# Designing a minibinder for a Dabb family protein

The target is a Dabb family protein from Anaerolineae.

Target sequence: MIRHVVLLKFKPEASAAERDDLVKMLGQLAHDVETVRELSVGVDFDGSARACDLALIVDFDDREGLNTYAVHPMHIPVKKRIGELCEGVYVVDYELA

Starting binder sequence: QLTAREGVDILAEIAEAAIEEAERGDAEEVAERFKEYEYEMSEYVIAQIRRERLDPETRRRIIRRMTAIMLEVAERLGENDRI

Computed backbone of the complex, before any changes:
């Protein structure tokens, strides 16, 4: 099983409404991409100096599922929107025992 | 105006041409150009699927075909943006 972890930092000019929309778009990926086994999206509540703004955690059965997700047509508009709204994108992929 | 299936047919032709162009030596630049086209074509095909009111099975087949094309491009051009 593969866990895909993404941390995002919004650009200062990203509005509250735009941020909320992106969170909803990320959540919708669980319904749109068949290889997603589990998905969690959450917004940082603390805002500390080291904090990012939101986290996306997605689980897949295997690397093929992750690769399918990476290029999935329903994911493409979401990736485009991340590029427009975010200045920081940080990723870790690892296997679950 | 193209149907969803016609849009995927065109995407397949453009992907093949991109792979051939990349093999002639400028894979990184070709990959960047293809990514922008991929974004636009994905939005177009998804919109057409909705307009045509395609049944779930037909929609799934079209999306799987698009995914297969994009996986081949990612493999051949060495580009994969995992977000």
């Amino acid at each position: 099983m593969i866990r895909h972890v993404v941390l995002l930092k919004f650009k200062p000019e990203a509005s509250a409404a735009e941020r909320d929309d992106l969170v909803k778009m990320l959540g919708q990926l669980a319904h749109d991409v068949e290889t997603v086994r589990e998905l969690s999206v959450g917004v940082d509540f603390d805002g500390s100096a080291r904090a990012c703004d939101l986290a996306l955690i997605v689980d897949f059965d295997d690397r093929e599922g992750l690769n399918t997700y990476a290029v999935h047509p329903m994911h493409i508009p979401v990736k485009k929107r991340i590029g427009e709204l975010c200045e920081g994108v940080y990723v870790v992929d690892y296997e679950l025992a | 105006q193209l149907t969803a299936r016609e849009g995927v047919d065109i995407l397949a032709e453009i992907a093949e041409a991109a792979i051939e162009e990349a093999e002639r030596g400028d894979a990184e630049e070709v990959a960047e150009r293809f990514k922008e086209y991929e974004y636009e074509m994905s939005e177009y095909v998804i919109a057409q699927i909705r307009r045509e009111r395609l049944d779930p099975e037909t929609r799934r087949r079209i999306i799987r075909r698009m995914t297969a094309i994009m996986l081949e491009v990612a493999e051949r051009l060495g580009e994969n943006d995992r977000i």

All structures and outcomes here are computed rather than measured, with the effect of each substitution inferred from how a predictive model rates the interface.

## The binder's third helix and the target's Pro73

What happens when M70L puts leucine in the binder's third helix? The model finds the binder more likely to bind, and this becomes the working design. Leu70 rests against the target's Val71 and Pro73, just as methionine did. Elsewhere, binder Ile63 gains the target's Met74, while binder Tyr39 loses the target's Lys80. The contacts do not settle why this helps, though a less flexible side chain may cover the same nonpolar patch at a lower cost in freedom of movement.

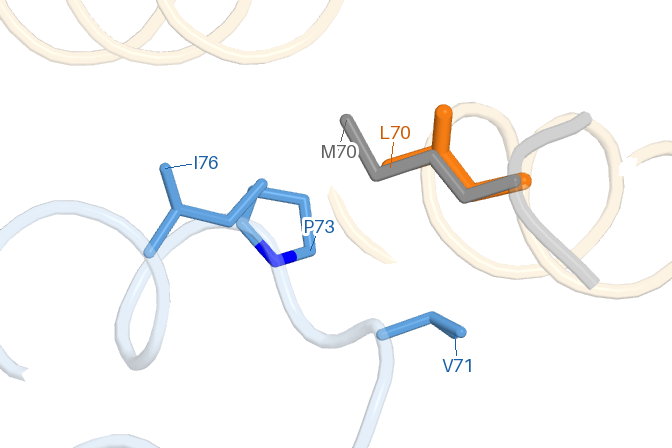
M70L beside the target's Val71, Pro73 and Ile76, with the old side chain in gray, the new one in orange and target residues in blue. In every panel, a dashed line is a polar contact in that particular model; only those that persist from model to model count as bonds in the text.

Does I63L, earlier in the same helix, make a difference? Predicted binding is about as likely as before, so the working design stands. Ile63 touches the target's Met74, and leucine reaches His72 and Pro73 as well, but binder Ile46 loses Pro73. The two isomers seem to share out the same surface differently.

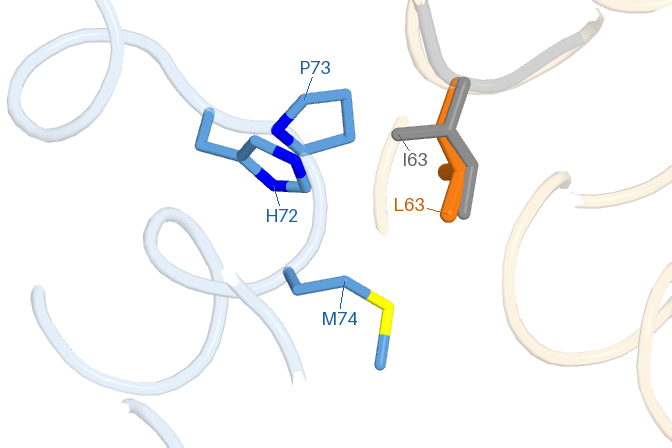
I63L with the target's His72, Pro73 and Met74.

## The second helix, the tail and their neighbors

What about S42Q/R82Q, with one glutamine in the binder's second helix and another in its tail? This pair is less likely to bind, by the model, and is dropped. Ser42 lies against the target's Pro73 and Ile76, whereas glutamine keeps only Ile76. Arg82 contacts the target's Leu66 and Ala70 and hydrogen-bonds to Asn67, but the shorter Gln82 merely grazes that area. Binder Leu70 also loses Pro73. Either substitution could be responsible.

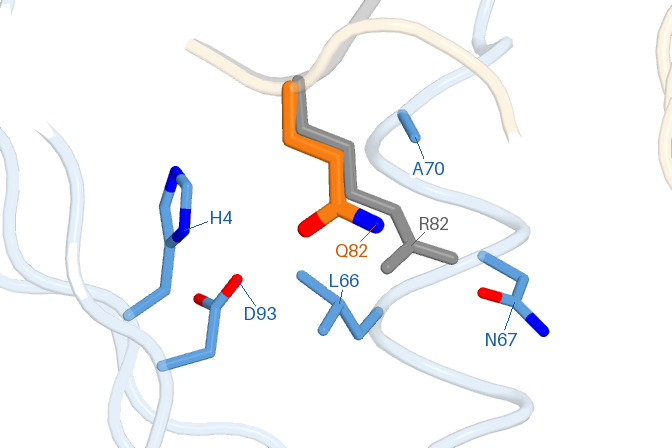
R82Q near the target's His4, Leu66, Asn67, Ala70 and Asp93.

How does the third helix take the aromatic rings of R64Y/L70F? The modelled chance of binding hardly moves, and neither is kept. Binder Arg64 gives up its salt bridge to the target's Glu34, and tyrosine finds no lasting partner. Phe70 holds the target's Val71 and Pro73 and adds Ile76, while the bridge from binder Glu43 to the target's Lys80 disappears. Gains and losses may be cancelling.

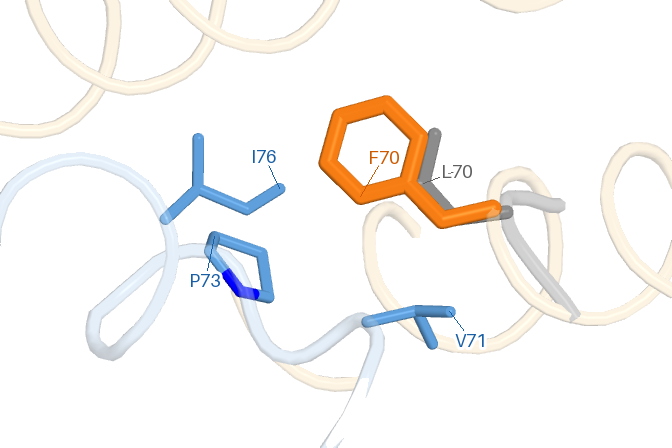
L70F against the target's Val71, Pro73 and Ile76.

What follows from Y37R/E43L, both in the second helix? By the model, binding becomes more likely, and both substitutions enter the working design. Binder position 37 has no steady contact before or after. At 43, a salt bridge to the target's Lys80 gives way to leucine lying across Ile76, Pro77 and Lys80. Lysine has a long hydrocarbon stem, so a nonpolar partner can suit it, and an exposed salt bridge often contributes little. Leu43 is the plausible source of the gain, although this round does not separate it from Arg37.

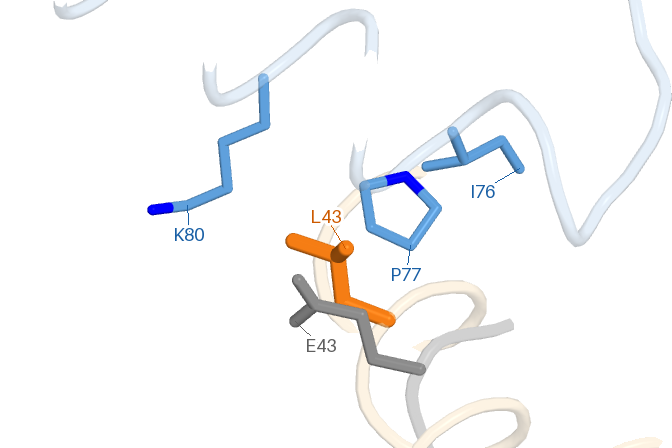
E43L facing the target's Ile76, Pro77 and Lys80.

Would R59E/M66F, back in the third helix, shift the prediction? The binder comes out about equally likely to bind, and the pair is set aside. Binder Arg59 only brushes the target's Met74, and glutamate makes no steady contact. Phe66 meets the target's Pro73 as methionine did, so the ring appears to fit without reaching anything new.

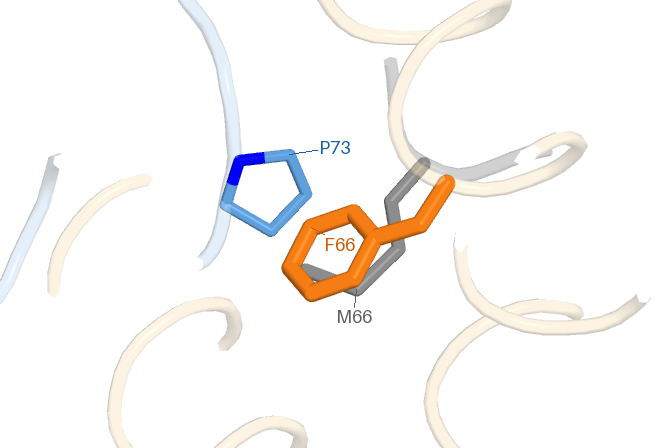
M66F next to the target's Pro73.

Where does L43V/I46E leave the second helix? It leaves the binder far less likely to bind in the model, and is discarded. Of Leu43's partners on the target, Ile76, Pro77 and Lys80, valine retains only Pro77. Binder Ile46 covers the target's Pro73 and Pro77, while glutamate trades both for Met74. Shortening one side chain and placing a charge beside a nonpolar surface could each be costly.

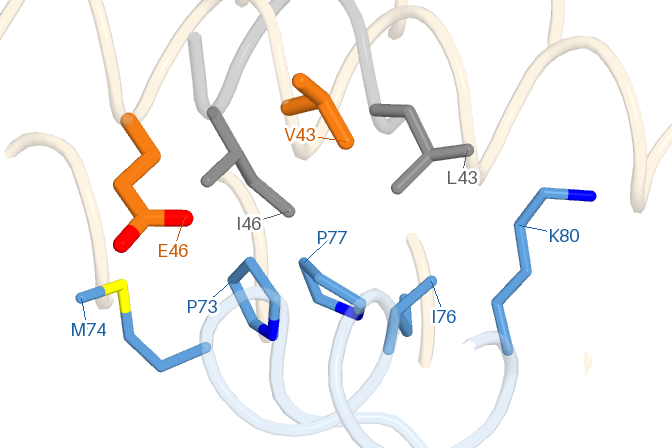
I46E and L43V with the target's Pro73, Met74, Ile76, Pro77 and Lys80.

And if the replacements are small and nonpolar, as in I46A/R82V? The model rates binding less likely, so the working design is unchanged. Binder Ala46 keeps the target's Pro77 but no longer reaches Pro73. In the tail, Val82 touches the target's His4, Tyr69 and Ala70, yet cannot make arginine's side-chain hydrogen bond to Asn67. The new contacts apparently fail to make up for one or both losses.

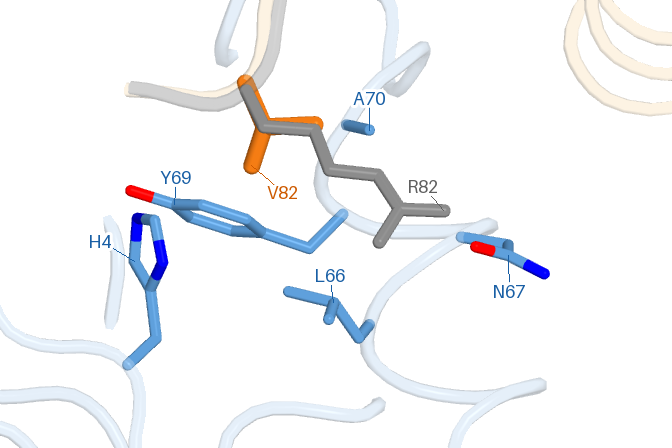
R82V among the target's His4, Leu66, Asn67, Tyr69 and Ala70.

What does R59I/L71S do at opposite ends of the third helix? Predicted binding becomes less likely, and the pair is left behind. Binder position 59 goes from a glancing touch on the target's Met74 to no steady contact. Binder Leu71 sits against the target's Asn67 and Val71, whereas the small, polar serine scarcely reaches Val71. That lost cover is the likelier explanation, though it is not tested alone.

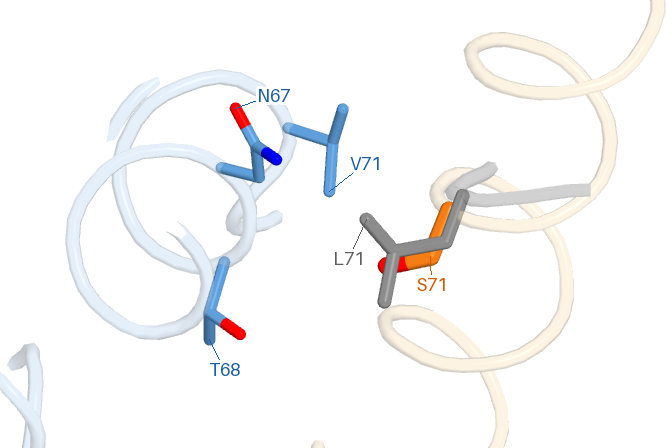
L71S near the target's Asn67, Thr68 and Val71.

How does Y39D/S42V fare, on successive turns of the second helix? This binder is more likely to bind, according to the model, and takes over as the working design. Asp39 keeps tyrosine's contact with the target's Ile76 but loses Lys80. Ser42 by now only skims Ile76, while valine settles against both Pro73 and Ile76. Binder Leu70 regains Pro73 and Arg64 regains its bridge to Glu34, though binder Ile46 and Ile63 let go of Pro73. A compact nonpolar group plausibly suits position 42 better than serine or glutamine, but the credit belongs to the pair.

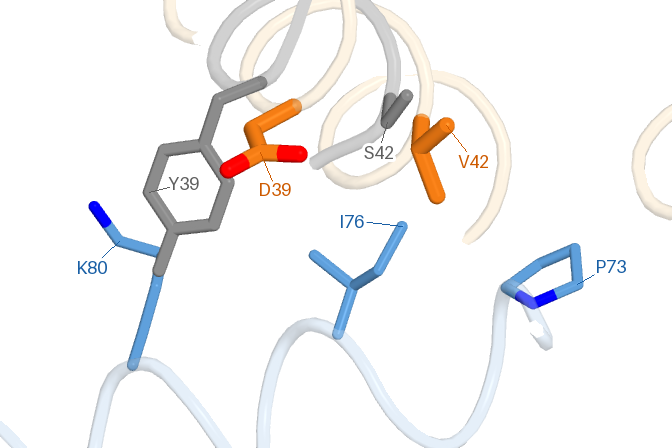
Y39D and S42V beside the target's Pro73, Ile76 and Lys80.

## The chain's end and the third helix

Does it matter if I83V trims the binder's last residue? The computed likelihood of binding stays much the same, and isoleucine remains. Both side chains nestle against the target's Lys79, Ile82 and Val89, and both residues make backbone hydrogen bonds to its Tyr69 and His75. Valine adds one to His4. Backbone bonds need no particular side chain, which may explain the tolerance.

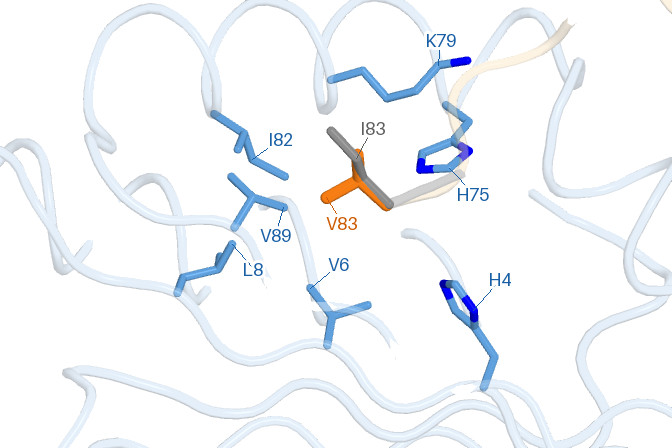
I83V with the target's His4, Val6, Leu8, His75, Lys79, Ile82 and Val89.

What comes of I63F, which brings a ring to the third helix? The model judges it less likely to bind, and it is not adopted. Binder Phe63 extends from the target's Met74 to His72 and Pro73, while binder Leu70 loses Pro73. Leucine reached the same target residues without a penalty, so the contacts alone do not explain the drop. The ring's bulk may disturb how the helix sits.

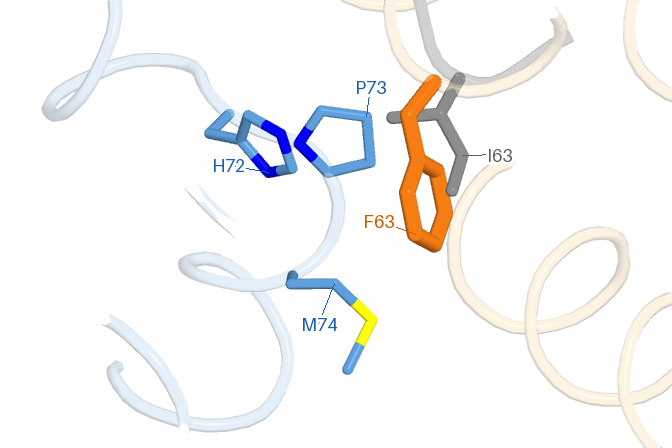
I63F against the target's His72, Pro73 and Met74.

Is the answer for valine different in L54A/I83V? No, binding is predicted to be about as likely as with the working design, which stays. Binder position 54 lies in a loop and has no steady target contact as either residue. Val83 preserves isoleucine's backbone bonds and nonpolar contacts, consistent with its behavior alone.

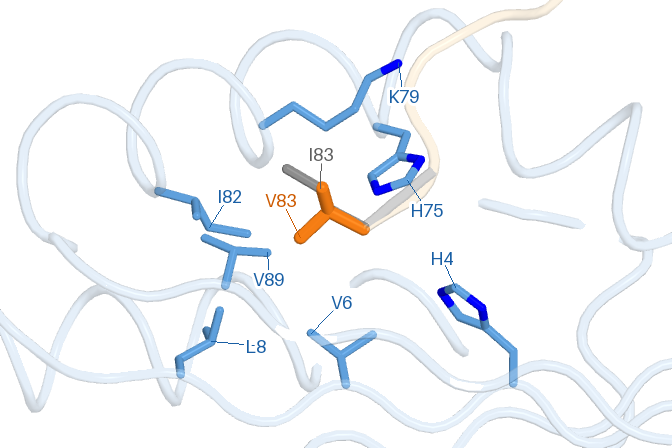
I83V near the target's His4, Val6, Leu8, His75, Lys79, Ile82 and Val89.

What should we expect of T67N/E79S? The model sees no real change in the chance of binding, and the pair is not retained. In the binder's third helix, Thr67 lightly touches the target's Thr68, Val71, His72 and Pro73, while asparagine sits more firmly on the last two. Binder loop position 79 has no steady partner either way. Even a new salt bridge from binder Arg59 to the target's Asp32 brings no evident benefit.

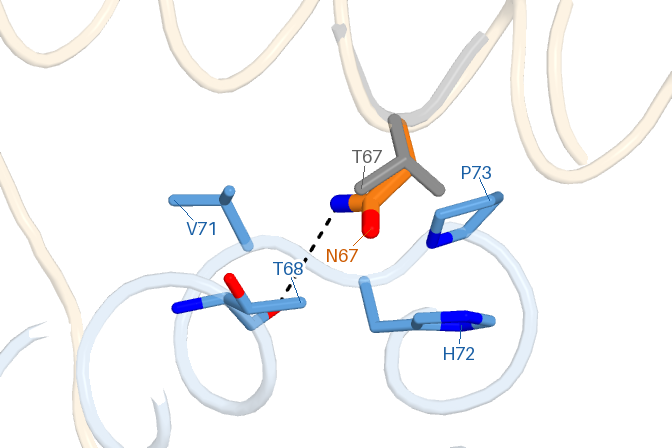
T67N by the target's Thr68, Val71, His72 and Pro73.

What happens when D81A removes a charge from the tail? The binder is about as likely to bind, by the model, and Asp81 stays. This residue hydrogen-bonds to the target's Lys79 through its backbone, and alanine does the same. The acidic side chain therefore seems dispensable.

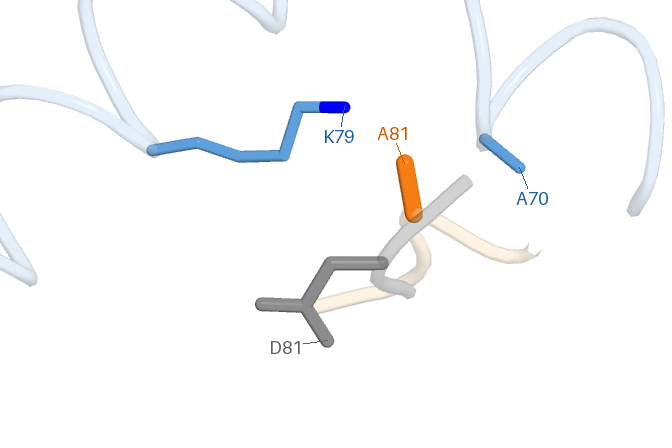
D81A with the target's Ala70 and Lys79.

How does the tail respond to E79Q/R82Y? The predicted odds of binding hold level, leaving the working design in place. Binder position 79 again makes no steady contact. Tyr82 preserves arginine's contact with the target's Leu66 and its hydrogen bond to Asn67, and adds Ala70, though the backbone bond from binder Asp81 to the target's Lys79 is lost. Set beside the glutamine and valine rounds, this suggests that reach and hydrogen bonding matter more at 82 than charge.

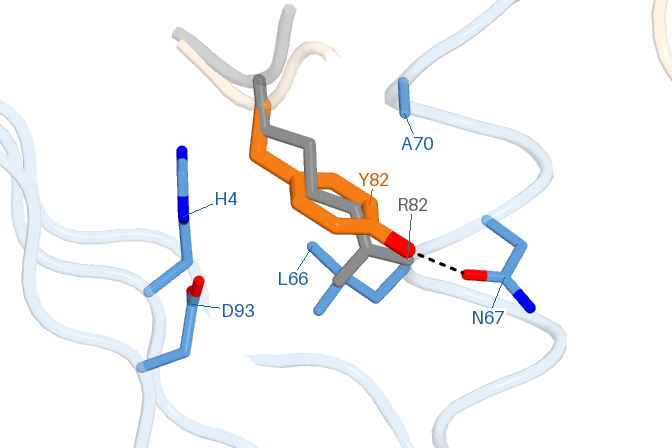
R82Y among the target's His4, Leu66, Asn67, Ala70 and Asp93.

## Around the target's Met74

Does I63L behave differently now that the second helix has changed? Once more the model finds binding about equally likely, and isoleucine is retained. Binder Leu63 adds the target's Pro73 to Met74, while binder Leu70 loses Pro73. Phenylalanine caused that same loss, which supports the idea that its size, more than this contact, was the difficulty.

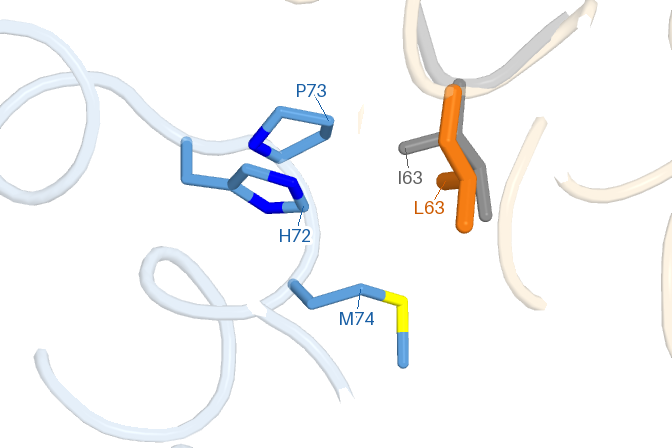
I63L beside the target's His72, Pro73 and Met74.

What if I46D/I63T makes both of these isoleucines polar? The result is far less likely to bind, by the model, and is rejected. Binder Ile46 lies against the target's Met74 and Pro77, but aspartate keeps only a faint touch on Met74. Binder Thr63 moves from Met74 to Pro73, leaving the methionine largely uncovered. As with glutamate at 46, a charge that prefers water faces nonpolar groups, although threonine may share the blame.

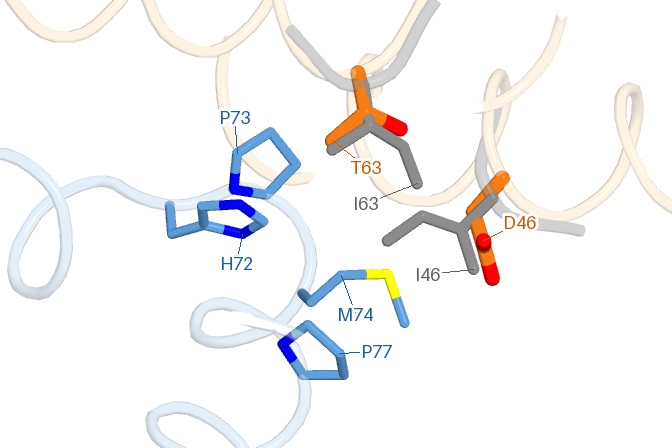
I63T and I46D with the target's His72, Pro73, Met74 and Pro77.

## What the target asks of a binder

The best design overall carries M70L, Y37R/E43L and Y39D/S42V. The model predicts its interface with confidence and rates it far more likely to bind than the starting binder.

Final binder sequence: QLTAREGVDILAEIAEAAIEEAERGDAEEVAERFKEREDEMVLYVIAQIRRERLDPETRRRIIRRMTAILLEVAERLGENDRI

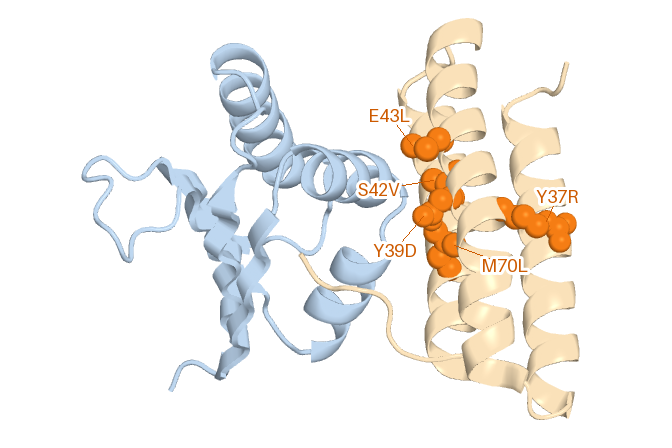
The whole final complex, with the target in pale blue, the binder in pale orange and side chains that differ from the start as orange spheres.

The predictions favor nonpolar cover over the target's helical Val71, Pro73, Met74, Ile76 and Pro77, extending to the stem of Lys80. The binder's second helix supplies it through compact Val42, longer Leu43 and Ile46, with Asp39 alongside Ile76. Its third helix does well with isoleucine or leucine at 63, methionine or phenylalanine at 66, and leucine at 70 and 71. Arg64 can bridge to the target's Glu34, but that bridge comes and goes without tracking the outcome.

In the binder's tail, the model favors a long hydrogen-bonding residue at 82, arginine or tyrosine, to reach the target's Asn67. Isoleucine or valine serves at 83, where the backbone also bonds to the target, and position 81 works through its backbone.

The predictions argue most strongly against designs with an acidic residue at binder position 46, and also against phenylalanine at 63. Smaller or more polar replacements at 46, 71 and 82, glutamine at 42, valine at 43 and threonine at 63 all appear in poorer designs, though only in pairs, so their individual costs remain uncertain.